Nanobody variants against a cyanobacterial thiol-disulfide isomerase

Target, a thiol-disulfide isomerase from Cyanophyceae: MKENSIENSTEVFEKVLLEKKEVHYTLRLYIAGTGLQSIVALKNLQKICDEYLPGKHELEVIDIYEQPERLQTENIVAIPTLLKVFPKPYQRIIGNFSDKQKVLTALGLI

Starting nanobody, numbered sequentially along the chain: EVQLVESGGGLVQPGGSLRLSCAASGFTFAFYDIIGWVRRAPGKGEELVARIIIFSGSTSYADSVKGRFTISADISKNTAYLQMNSLRVEDTAVYYCARGNYFNSNSPSAFAYWGQGTLVTVSS

Here is the predicted structure of the unmutated complex.
């Protein structure tokens, strides 16, 4: 099966590149209520995702006042926190994401 | 307790119109909320018909209803709406209002809270 699959390394390389282009990010944003810091964090994050990950991300927003048990599940110690769950490596970014360069670096987009 | 209560279903002839309402209680629509309408026809699976992102007002629709259905939300009344025009027999289904928090998903599985549903029957 594998022996006939690729016929040469160039085709394998191209398939890997295509698969990387199809990688969907799994992101979770932890916020505390509906105050300004939460709004700014989501707004900044959505701009980054729309620009750099259009159609290539899933973003779950968790309000800890509604789901406080989620803090323990992911060991969240500060709010807001963005988690990059996939692709590896796992990353945590704390703050309101106003520093776009820092967020892009943590997400592996630059 | 988070509740979503649908109303406005009923019997209508093909080509007719109905407006469904979804009154939320136990929470206030927040900027991060996604409200959707999902329908289930007899013997069929769930179809996400329409959804609205409260933050931006952005909407999306299933191809089967584009141009005929409109989702909206009135934050001051804590209520979402589905305006259904040019109804067809194939629109017959139980319509559920649903609440979720996934910003880039068109799957019914992205919704954590569901209402009890309201029946829409389109019959000639």

All structures and binding outcomes here were predicted by computation, and none was measured.

1. R99K replaced a CDR3 arginine that formed a salt bridge with target loop residue E66. If this replacement were built in, the target was predicted to find the nanobody an essentially unchanged partner. K99 kept the bridge, suggesting that either positive side chain could serve. The starting design remained the incumbent.

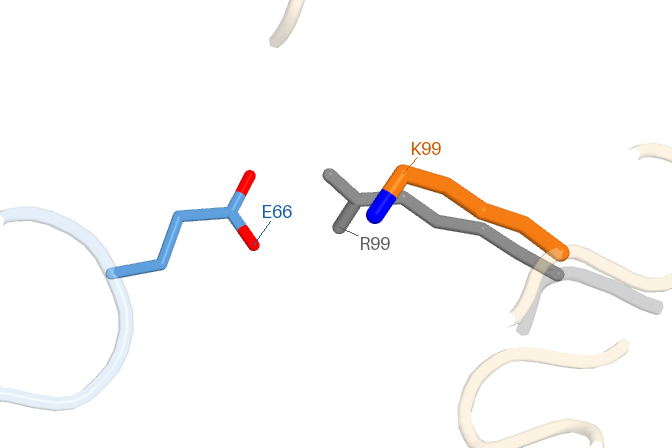
R99K beside target E66, with the old side chain in gray, the new one in orange and the target in blue. These views use one predicted model apiece and draw its polar contacts as dashes; only those that persist from model to model count as bonds in the text.

2. F31V replaced a CDR1 phenylalanine that lay against target I31, T34, S38, I39 and L42. The replacement likely disfavored complex formation. V31 reached only target T34 and I39, and was probably too short to cover this largely hydrophobic patch.

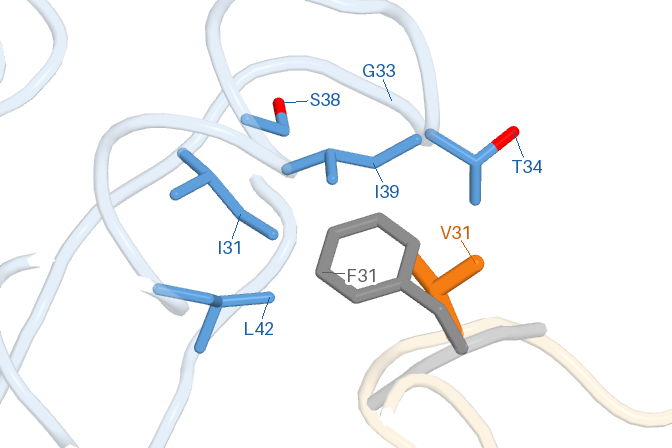
F31V with target I31, G33, T34, S38, I39 and L42.

3. N101L replaced a CDR3 asparagine whose backbone and side chain both hydrogen-bonded to the backbone of target V61, in a strand. The mutant was annotated as probably a worse binder. It could not be placed reliably on the target, perhaps because the leucine side chain cannot supply that hydrogen bond.

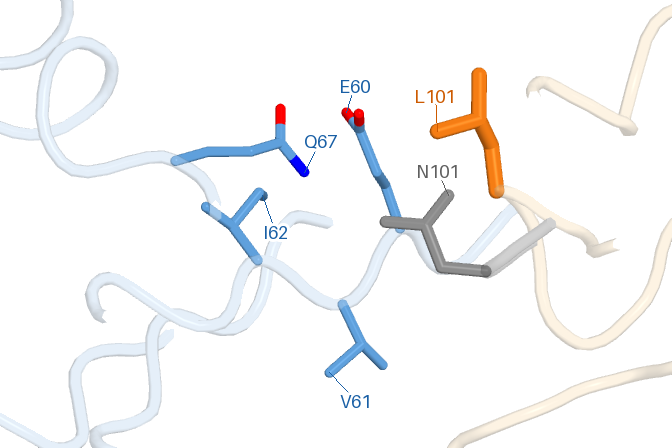
N101L with target E60, V61, I62 and Q67.

4. R99Y put tyrosine in place of the arginine paired with target E66. This mutant was predicted to bind the target far less readily. No dependable bound arrangement emerged, and losing the positive charge was a plausible cause, since lysine had been tolerated.

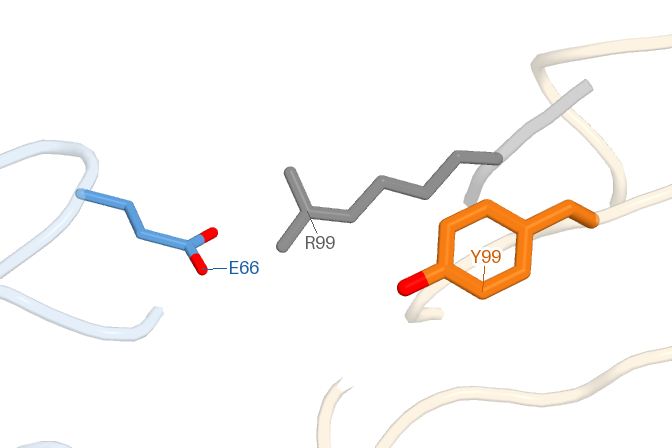
R99Y with target E66.

5. Y102T replaced a CDR3 tyrosine that rested on target strand residue E60 and hydrogen-bonded to it. The computed outcome was a gain in binding, and the mutant became the incumbent. T102 still touched target E60 but made no hydrogen bond, so the contacts did not explain the gain. Threonine's preference for extended backbones may have suited a segment running along a target strand.

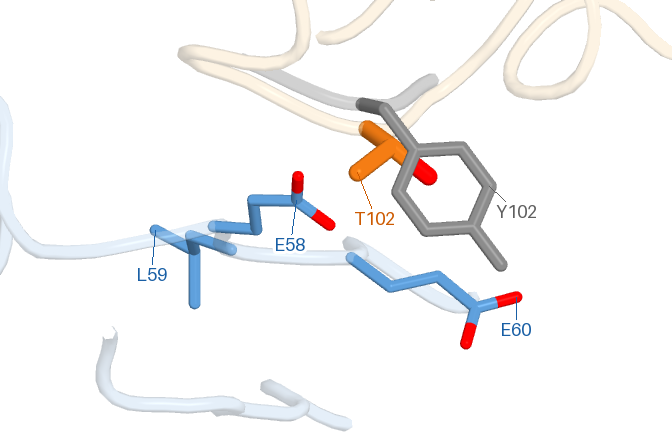
Y102T with target E58, L59 and E60.

6. F31L exchanged the ring spanning target I31, T34, S38, I39 and L42 for leucine. The mutant was expected to bind less avidly than the incumbent. L31 retained only target helix residues I39 and L42. As with valine, hydrophobicity seemed insufficient without the breadth of phenylalanine.

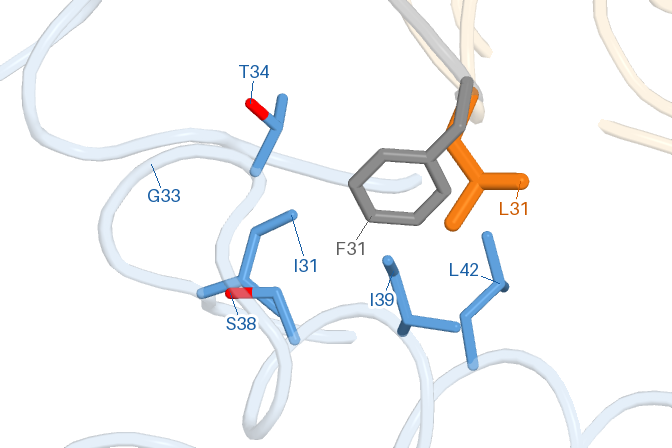
F31L with target I31, G33, T34, S38, I39 and L42.

7. F55L/S56D altered CDR2, where F55 leaned on target helix residue K43 and S56 had no lasting target contact. With both built in, the target was predicted to find the nanobody a tighter partner, and both were carried forward. L55 touched target L42 as well as K43, while D56 found no steady partner. Leucine may have fitted the helix better, or aspartate may have complemented its lysine from a distance, but the effects were not separated.

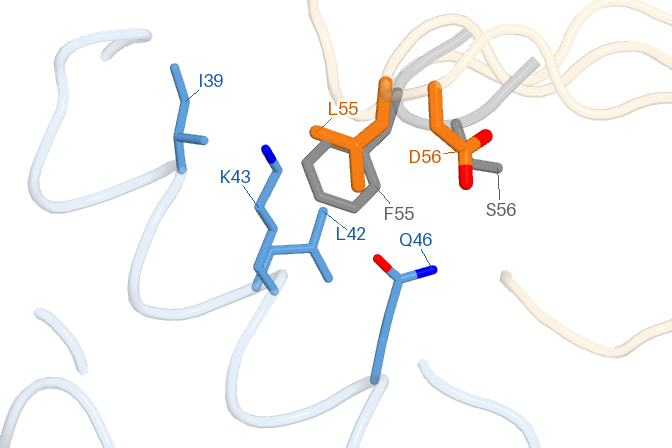
F55L/S56D with target I39, L42, K43 and Q46.

8. L55Y/R99N replaced the leucine against target L42 and K43 and the arginine bridging to target E66. The pair likely disfavored complex formation by a wide margin. Y55 touched only target K43, and N99 made no persistent contact. The missing salt bridge was a reasonable suspect, though either replacement could have contributed.

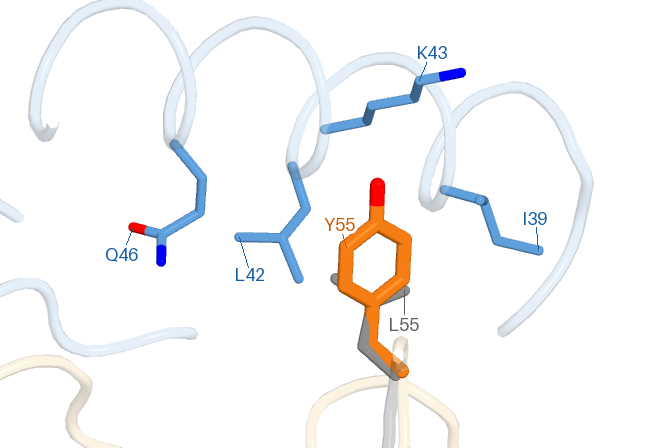
L55Y with target I39, L42, K43 and Q46.

9. F31H/R99Y replaced the ring on the target's hydrophobic patch and the arginine paired with target E66. The annotation was probably a far worse binder. H31 touched only target T34, and Y99 had no steady contact. Binder Y32 lost its hydrogen bond to target D63, gaining one to the G33 backbone and a contact with L42. Binder L55 left target K43, which formed a salt bridge with binder D56. R99Y had already fared very poorly alone, so histidine's share was uncertain.

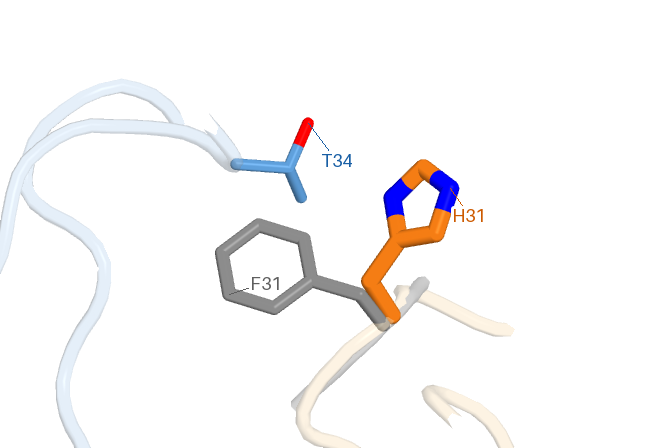
F31H with target T34, the old binder laid onto the new pose.

10. Y32W replaced a CDR1 tyrosine that sat against target I31, V61 and D63 and hydrogen-bonded to D63. As modelled, the nanobody now bound less readily. W32 kept the packing and also reached target G33 and T34, but lost the hydrogen bond. The extra surface apparently did not make up for a well-placed hydroxyl.

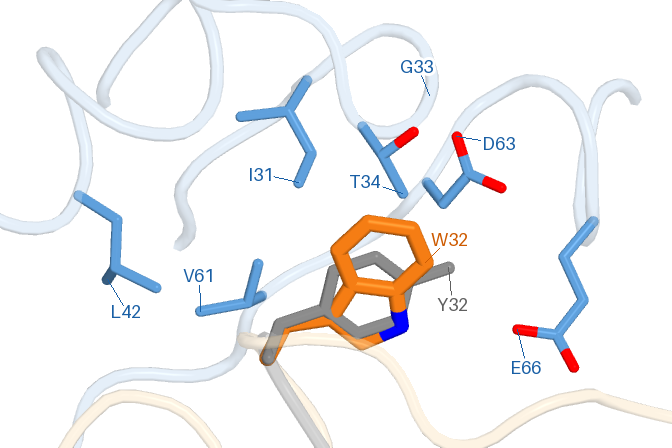
Y32W with target I31, G33, T34, L42, V61, D63 and E66.

11. I53N replaced a CDR2 isoleucine that had no sustained contact with the target. The predicted outcome was a gain in binding, making this mutant the incumbent. N53 had no steady contact either, but binder Y32 now also touched target T34. The benefit may have been indirect, through a shift in the neighboring loops.

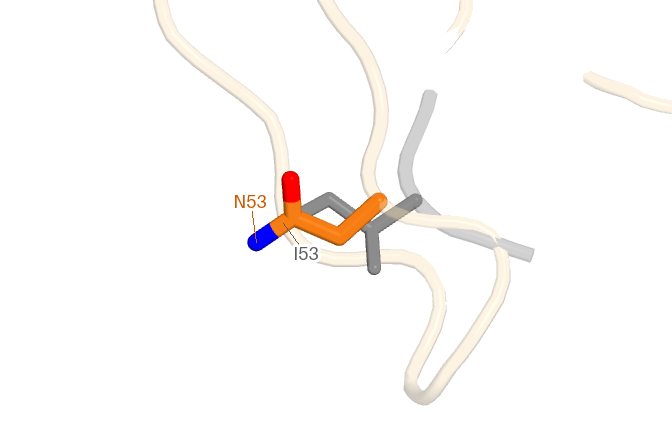
I53N, with no target residue close enough to be drawn.

12. L55I swapped the leucine against target L42 and K43 for its isomer. The mutant was expected to bind about as avidly as the incumbent, which was retained. I55 kept both contacts, although binder F103 no longer touched target Q46. Side-chain branching seemed to matter little here.

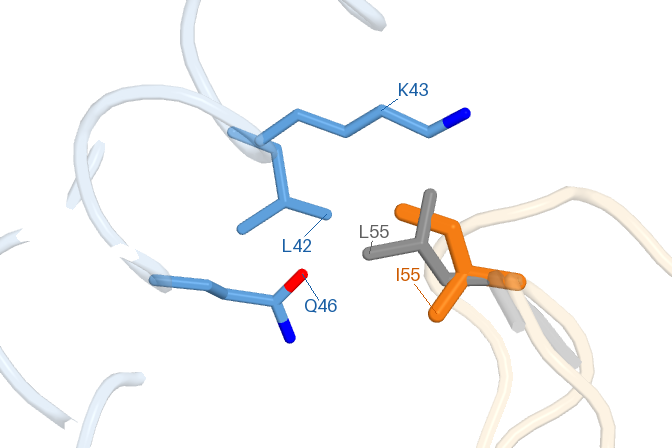
L55I with target L42, K43 and Q46.

13. R99M put methionine in place of the arginine bridging to target E66. If it were introduced, the target was predicted to find the nanobody a far looser partner. The complex could not be modelled with confidence. Methionine is long and flexible but neutral, which pointed to charge as the property that mattered.

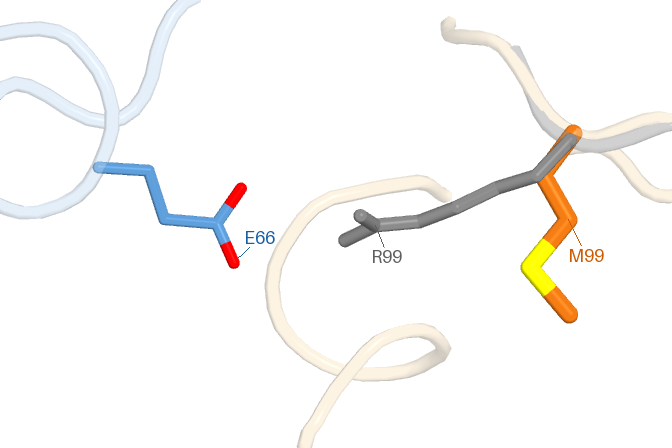
R99M with target E66, the variant laid onto the earlier design's pose.

14. N53I/F103L restored isoleucine at a position without steady contacts and replaced a CDR3 phenylalanine that nestled against target L42, Q46 and V61 and paired its backbone with target L59. The combination likely disfavored complex formation. L103 kept only the backbone bond, and I53 stayed off the target. Binder Y32 lost target T34, while binder T102 picked up target E58. Lost ring packing may have hurt, but so may undoing the favorable I53N.

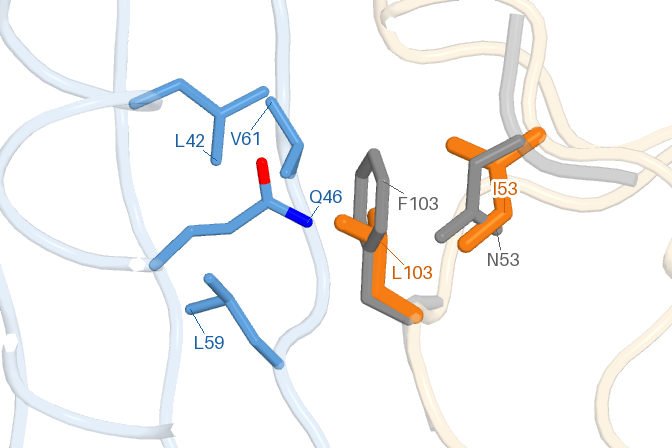
N53I/F103L with target L42, Q46, L59 and V61.

15. N53T/L55F replaced the CDR2 asparagine, which had no stable target contact, and the leucine on target L42 and K43. It was annotated as probably a neutral change, and the incumbent stayed. T53 found no partner, while F55 touched both target residues. Unless opposing effects cancelled, both positions allowed some latitude, which cautioned against crediting leucine alone for mutant 7.

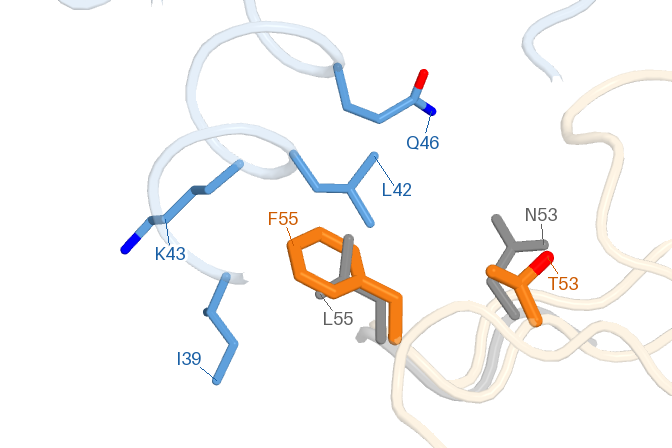
N53T/L55F with target I39, L42, K43 and Q46.

16. R99N, now on its own, replaced the arginine paired with target E66. The nanobody was computed to bind far less readily. N99 made no lasting contact, and binder Y32 slipped off target T34. A short, neutral amide apparently could not stand in for the salt bridge, which could also account for mutant 8 without implicating L55Y.

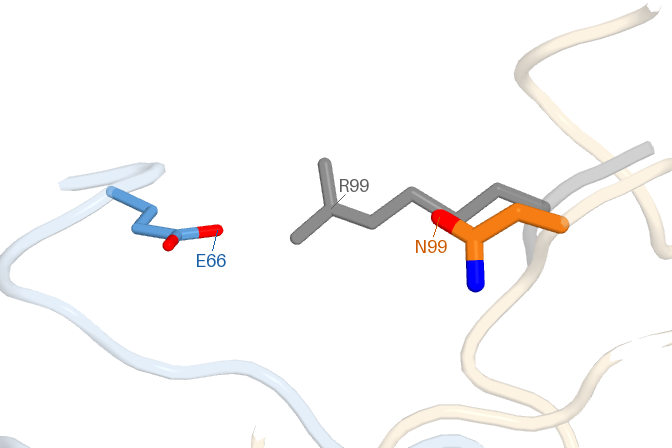
R99N with target E66.

17. N104D replaced a CDR3 asparagine that lay against target H57 and hydrogen-bonded to it. The predicted outcome was a loss of binding. D104 preserved both interactions but brought a negative charge close to target helix residue D50. Since the side chain's shape scarcely changed, repulsion was the likely reason.

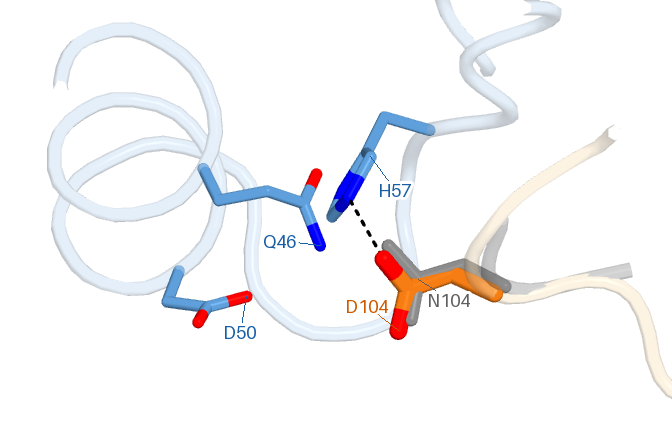
N104D with target Q46, D50 and H57.

The best design overall was mutant 11, carrying I53N/F55L/S56D/Y102T. It was predicted to bind far better than the starting nanobody, and its interface was modelled with confidence.

Final sequence: EVQLVESGGGLVQPGGSLRLSCAASGFTFAFYDIIGWVRRAPGKGEELVARINILDGSTSYADSVKGRFTISADISKNTAYLQMNSLRVEDTAVYYCARGNTFNSNSPSAFAYWGQGTLVTVSS

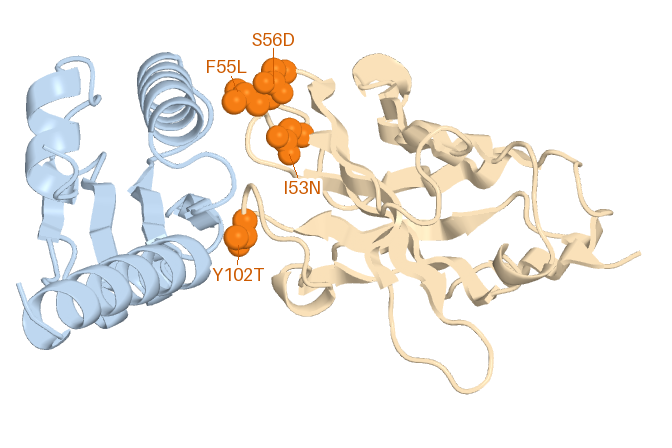
The whole final complex, with the target in pale blue, the binder in pale orange and the side chains that differ from the start as orange spheres.

Against this target, the predictions most clearly favored a positive side chain at binder position 99, arginine or lysine, to pair with target E66. Tyrosine, methionine and asparagine were all heavily penalized there. In CDR1 they favored F31, whose ring covered the patch around target I31, I39 and L42 more fully than valine or leucine, and Y32, which offered target D63 a hydrogen bond that tryptophan did not.

Along the target's strands, the predictions favored a CDR3 that paired backbone to backbone with target L59 and V61. That meant hydrogen-bonding asparagine over leucine at binder position 101, compact threonine over tyrosine at 102, and probably phenylalanine at 103, although that position was never changed alone. At 104 they favored neutral asparagine, avoiding an acid beside target D50.

CDR2 appeared more permissive. The predictions accepted leucine, isoleucine and probably phenylalanine at binder position 55, against target L42 and K43, and preferred polar asparagine to isoleucine at 53. Binder D56 belonged to the best design, but its own contribution remained unresolved.